Client: What surface does the binder cover on this target, a DUF4467 domain-containing protein from Cytobacillus horneckiae? The starting design is a 76-residue minibinder.

Target sequence: MRRIKFMMLLSIILVMSGCQNRNEVNQKYETAIEEVLVLENKKLMNNDGLKREDVGIIVYSEGKYIELIYDLNNEQIESLYEFDTDRNVYEHYPHSPEYLERIQDFLAETSYTENIGLK

Starting binder sequence: QLTREERLLDPAFVERMARRLARRQGPEAAERYRRSARRFRENARRAEDPFQRRRFQRRFSEVFRAFLPDYDPDDD

In silico complex, binder last:
Amino acid sequence: MRRIKFMMLLSIILVMSGCQNRNEVNQKYETAIEEVLVLENKKLMNNDGLKREDVGIIVYSEGKYIELIYDLNNEQIESLYEFDTDRNVYEHYPHSPEYLERIQDFLAETSYTENIGLK
Amino acid sequence: QLTREERLLDPAFVERMARRLARRQGPEAAERYRRSARRFRENARRAEDPFQRRRFQRRFSEVFRAFLPDYDPDDD
């Protein structure tokens, strides 16, 4: 038995489904990412659901913002969420120029990325 | 040459547009625009990943349209 650890090891496990005991890599953002994916799926009127492997994910400023990037109906969708510290939940913010101008410096600090090579 | 999105952050273009904005909306609006463009340019320059750099350029293009919604390149 040897455990491991690290990182890409999750991809090796691929799948095995959940027998694995632990790999702690990037668990810091896993709950936040799952929350945001649930919120994005609720926002979509389609219940087939986005699969995480099809979604580009960027976590900014240690979880203050999470952005999802994916293709839907031949259109690339970009959806941004901000953590509301008073309510302890993420909320979707509409894409607006004034909001982007205000928060842009937070979006310069990337804390975690996943699947960002999607086209 | 520069892509359209890169051109929007070019310092000479920004200054030309800021002067246009000052004539239409006053010097405070022009200064807000100059400051915004400078911050987006700096964030794009600091990005080590071309994907993130293009995202800042694209975000600024939306900010640019909010400042100058009727801009027509042929009128310049």

Consultant: It covers a helix and the neighboring strands and loops. The target's helix offers nonpolar Pro97, Leu100, Leu107 and Ala108 alongside polar Glu101, Gln104 and Asp105, while its strands carry Tyr60, Ile69 and the acidic Glu67 and Glu78. The binder meets this surface with its third and fourth helices. Every structure and outcome here is computed rather than measured. Each step is compared with the reference, the best design so far.

Client: What does F40G+F51L+E62Q do to the starting design?

Consultant: The predicted effect is strongly negative, and no reliable bound arrangement emerges. In the reference, binder Phe40 rests on the target's Leu100, Glu101 and Gln104, binder Phe51 on Ile69 and Ile116, and binder Glu62 hydrogen-bonds to His95. Losing two aromatic rings probably costs packing, and glycine can destabilize a helix, but the three replacements cannot be judged separately.

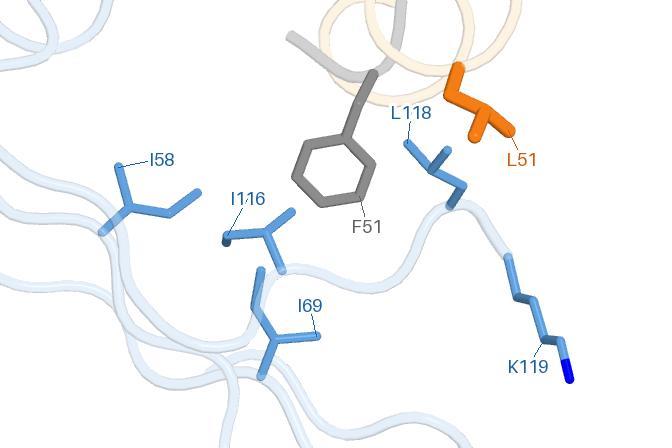
F51L is shown near the target's Ile58, Ile69, Ile116 and Leu118, with the old side chain gray, the new one orange and target residues blue. Each close-up shows one of several predicted models, with close polar atoms joined by dashes; the text follows the consensus of the predictions, so the two can differ.

Client: And R58K?

Consultant: Its predicted effect is neutral, so the reference stays. Lysine keeps arginine's salt bridge to the target's Glu78, suggesting that either positive side chain serves. Binder Phe51 also picks up target Ile58, without evident benefit.

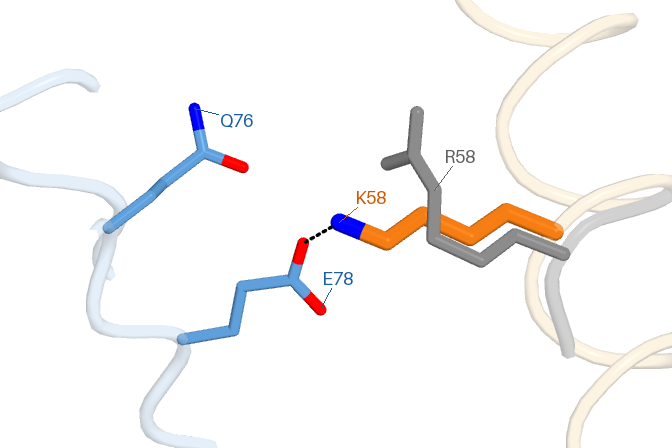
R58K is shown with the target's Gln76 and Glu78.

Client: What about L68N?

Consultant: This step is predicted to be neutral and is not kept. Binder position 68 lies in a loop, where neither leucine nor asparagine makes lasting contact with the target.

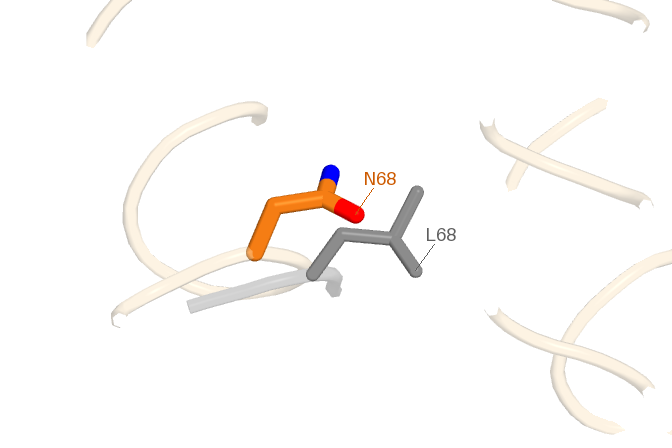
L68N is shown with no target residue near enough to draw.

Client: How does E62L+V63L+F67L fare?

Consultant: The predicted effect is negative. Binder position 62 trades its hydrogen bond to target His95 for glancing contacts. At binder position 63, leucine keeps target Pro97 but loses the packing valine had on Glu101, and at 67 a faint touch on Glu101 disappears. Binder Asn43 also leaves target Ala108. Small gains by binder Phe51 and Arg58 apparently do not compensate.

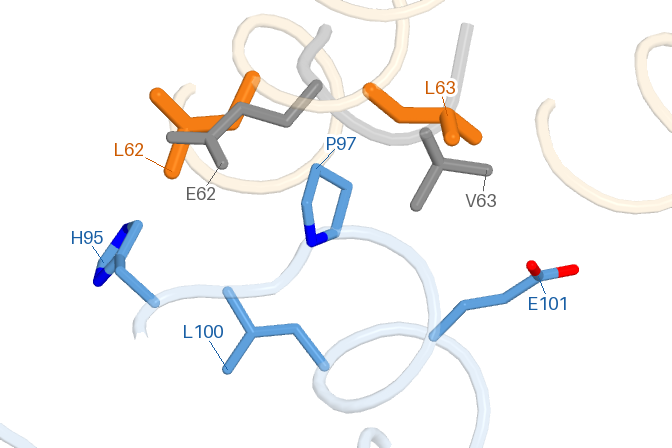
E62L and V63L are shown with the target's His95, Pro97, Leu100 and Glu101.

Client: What happens with R32E+F40L+F67L?

Consultant: A large negative effect is predicted, with no dependable placement of the binder. Its Arg32 and Phe67 only graze target Glu101 in the reference, whereas Phe40 packs against the target's helix. Leucine may fill that space poorly, though the new Glu32 could also repel Glu101.

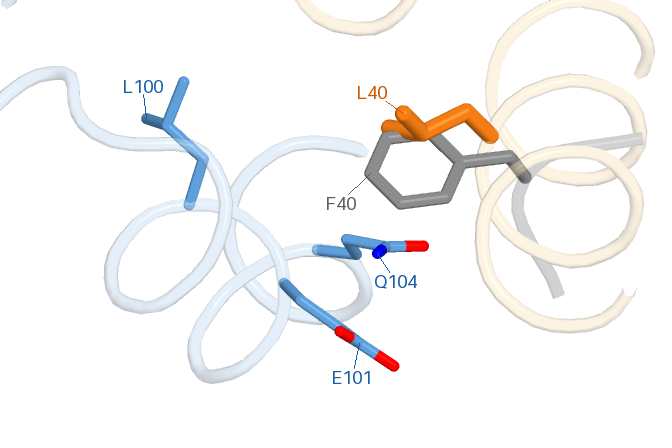
F40L is shown with the target's Leu100, Glu101 and Gln104.

Client: And R59H alone?

Consultant: Here the predicted effect is negative. Binder Arg59 hydrogen-bonds to target Tyr60, pairs with Glu67 and lies across Leu100 and Leu107. Histidine, shorter and mostly uncharged, keeps only Leu100, and a new hydrogen bond from binder Gln52 to target Thr110 does not make up the loss. The site seems to need both reach and charge.

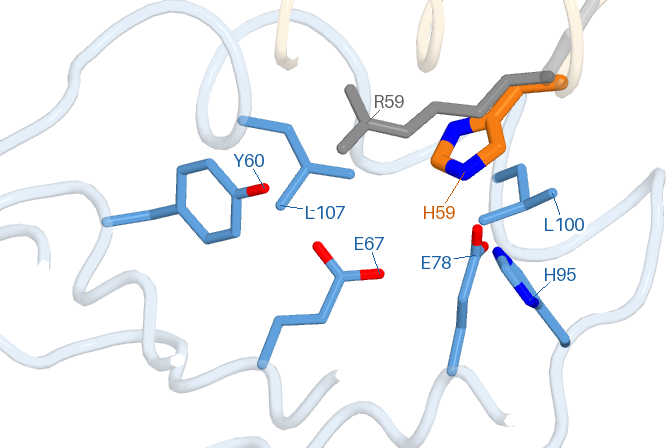
R59H is shown with target residues including Tyr60, Glu67, Leu100 and Leu107.

Client: What comes of E42R+F56Q+R58K?

Consultant: The predicted effect is positive, and all three replacements enter the new reference. The contacts do not readily explain it. Binder position 42 has no stable partner before or after, Lys58 keeps the bridge to target Glu78, and Gln56 only skims the target's Gln104, Leu107 and Ala108, where phenylalanine packed. Binder Phe51 shifts from target Ile69 to Ile58, and binder Gln52 bonds to Thr110. Swapping glutamate for arginine may suit this acidic surface, but no single replacement can take the credit.

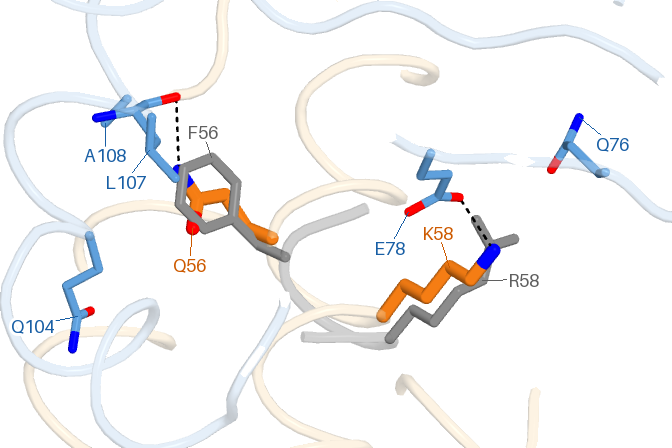
F56Q and R58K are shown with the target's Gln76, Glu78, Gln104, Leu107 and Ala108.

Client: What does R55Y do to that reference?

Consultant: It has a strongly negative predicted effect, leaving no credible complex. Binder Arg55 forms salt bridges with both Glu67 and Glu78 on the target's strands. Uncharged tyrosine can form neither, which probably accounts for the result.

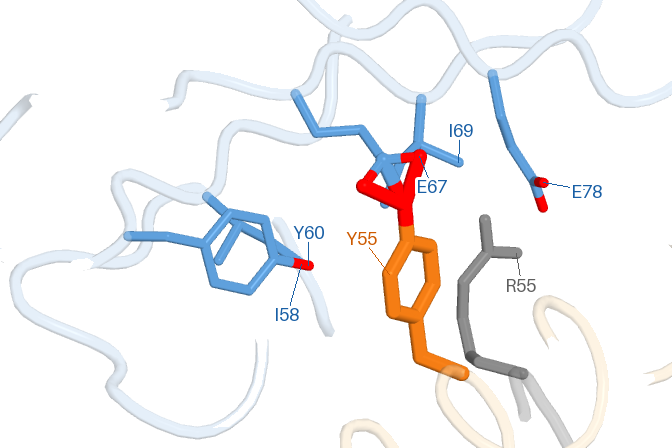
R55Y is shown with target residues including Glu67, Ile69 and Glu78.

Client: How about R39S+Q56W+R59V?

Consultant: The effect is predicted to be strongly negative, and the binder's position becomes uncertain. Its Arg39 pairs with target Asp105, packs on Gln104 and hydrogen-bonds to the Glu101 backbone, while its Arg59 holds Tyr60 and Glu67. Serine and valine lack the length and charge for those roles. Tryptophan adds bulk at binder position 56, but its share is unknown.

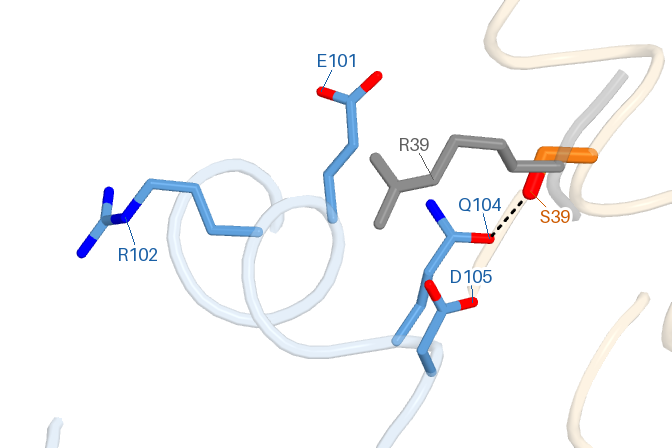
R39S is shown with the target's Glu101, Arg102, Gln104 and Asp105.

Client: And R42K+E62D+F67T?

Consultant: The prediction is a negative effect. In this reference, binder Glu62 sits near the like charge of target Glu78; aspartate stays acidic and merely brushes His95 and Leu100. Binder Thr67 loses phenylalanine's slight contact with target Glu101, and position 42 still has no steady partner. These small changes leave the cause unclear, though aspartate and threonine both favor helices less than the residues they replace.

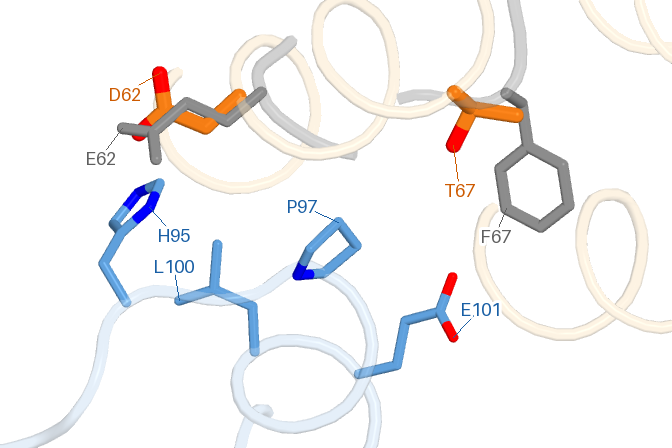
E62D and F67T are shown with the target's His95, Pro97, Leu100 and Glu101.

Client: What about R39D by itself?

Consultant: Strongly negative is the predicted effect, with no convincing binding mode. Aspartate cannot make arginine's salt bridge to target Asp105, and it brings negative charge toward both that residue and Glu101. Binder position 39 appears to need a long, positive side chain.

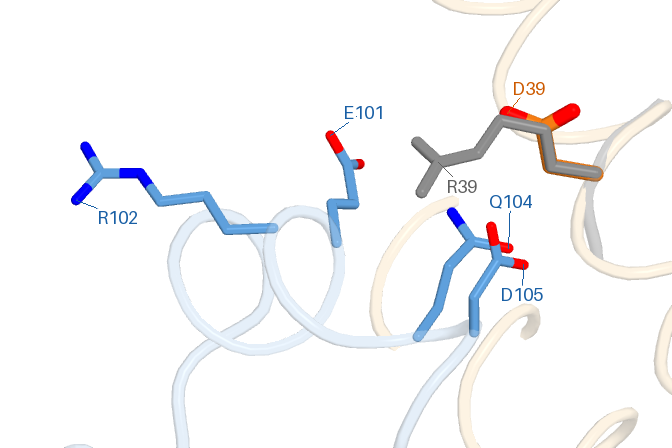
R39D is shown with the target's Glu101, Arg102, Gln104 and Asp105.

Client: How does F40N turn out?

Consultant: The predicted effect is sharply negative, and the binder finds no settled position. Its Phe40 packs on target Glu101 and Gln104, and its backbone hydrogen-bonds to Gln104. Small, polar asparagine probably cannot supply the ring's broad surface. This replacement isolates position 40 and fits the earlier losses involving glycine and leucine.

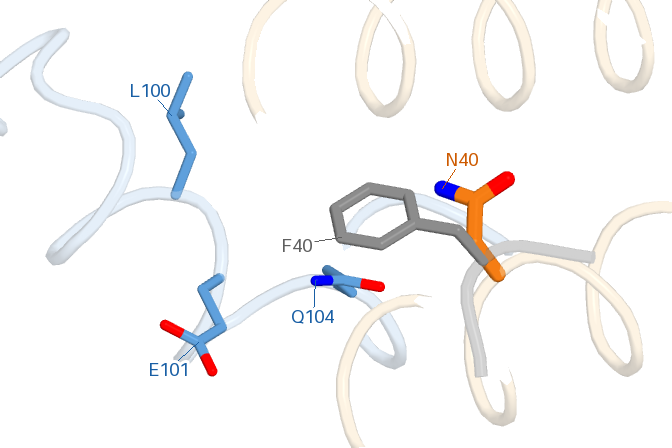
F40N is shown with the target's Leu100, Glu101 and Gln104.

Client: What does E62I do?

Consultant: Its predicted effect is positive, making this design the reference. Binder Ile62 removes a negative charge near target Glu78 and packs on Pro97 and Leu100, while binder Arg59 regains contact with Leu100. Less repulsion and a better nonpolar fit probably both help. Leucine only grazed this patch, so shape may matter, although it came with other replacements.

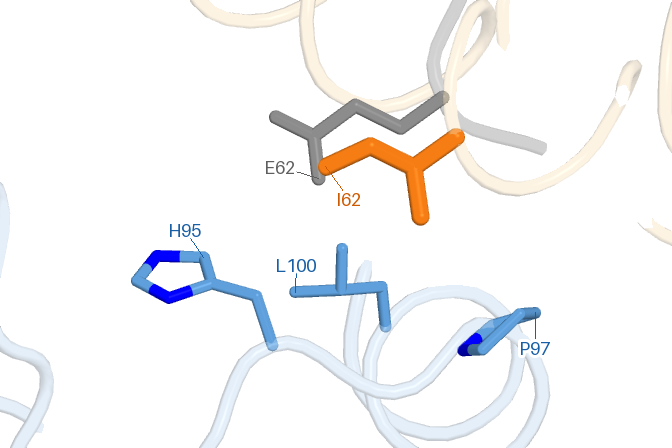
E62I is shown with the target's His95, Pro97 and Leu100.

Client: And F40R+N43L+F67H?

Consultant: This step has a large negative predicted effect and yields no trustworthy complex. Binder Phe40 loses its ring, and leucine cannot reproduce the side-chain hydrogen bonds from binder Asn43 to target Gln104 and Asp105. Either could matter. Binder Phe67, only lightly touching target Glu101, seems a less likely cause.

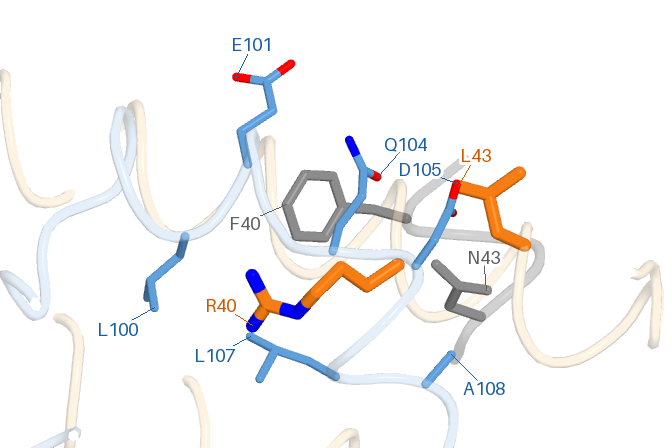
F40R and N43L are shown with target residues including Glu101, Gln104, Asp105 and Ala108.

Client: What happens with Q1P+E48R+R54E?

Consultant: The predicted effect is neutral, and none is carried forward. Binder positions 1 and 54 stay without regular target contact, and loop position 48 just grazes target Thr110 with either charge.

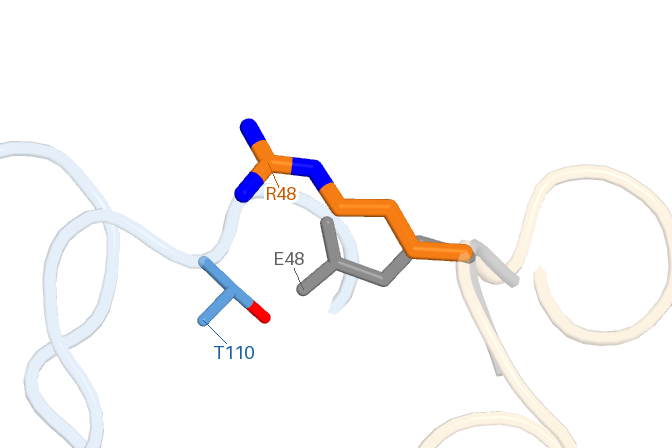
E48R is shown with the target's Thr110.

Client: And R54E on its own?

Consultant: Again the prediction is neutral, so the reference stands. Binder position 54 adjoins Arg55 in the fourth helix, but neither arginine nor glutamate there engages the target, presumably why reversing its charge is tolerated.

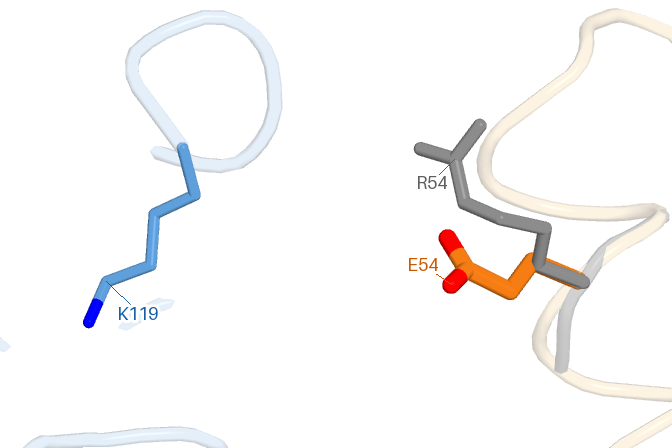
R54E is shown with the target's Lys119.

Client: How does N43M+R55K+Q56F fare?

Consultant: A strongly negative effect is predicted, with no reliable docked arrangement. Methionine lacks the amide with which binder Asn43 bonds to target Gln104 and Asp105. Lysine at binder position 55 keeps the charge but may not span target Glu67 and Glu78 as arginine does. Phe56 restores a starting residue that packed on the target's helix. Their individual effects remain unresolved.

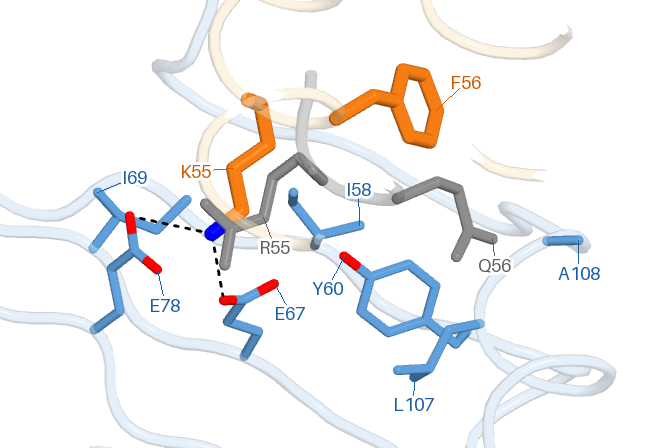
R55K and Q56F are shown with target residues including Glu67, Glu78, Leu107 and Ala108.

Client: Which design is best overall?

Consultant: The one carrying E42R+F56Q+R58K+E62I. Its predicted effect relative to the start is strongly positive, and its interface is modelled with confidence. In this complex, binder Arg42 also forms a salt bridge with target Asp105.

Final binder sequence: QLTREERLLDPAFVERMARRLARRQGPEAAERYRRSARRFRRNARRAEDPFQRRRQQKRFSIVFRAFLPDYDPDDD

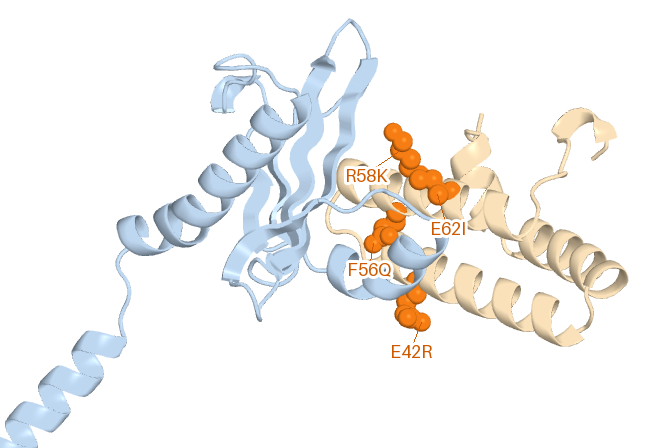
The whole final complex is shown with the target pale blue, the binder pale orange and side chains that differ from the start as orange spheres.

Client: So what does this target want from a binder?

Consultant: The predictions favor positive side chains facing its acids: binder Arg39 at Asp105, Arg55 between Glu67 and Glu78, Arg59 at Glu67 and Tyr60, and lysine or arginine at 58 beside Glu78. Against the target's helix, they favor the ring of binder Phe40 on Glu101 and Gln104, and nonpolar Ile62 on Pro97 and Leu100.

The modelled interface also uses binder Asn43 for hydrogen bonds, Val63 on target Pro97, and Phe51 on target Ile58, Ile116 and Leu118, though these were changed only in combinations. Binder Ser36 on target Glu101 and Ala66 on Pro97 are untested. Binder positions 1, 48, 54 and 68 tolerate the replacements tried.

The predictions argue against acidic residues at binder positions 39 and 62, giving up the ring at 40, and trading arginine at 55 or 59 for a side chain without its reach and charge.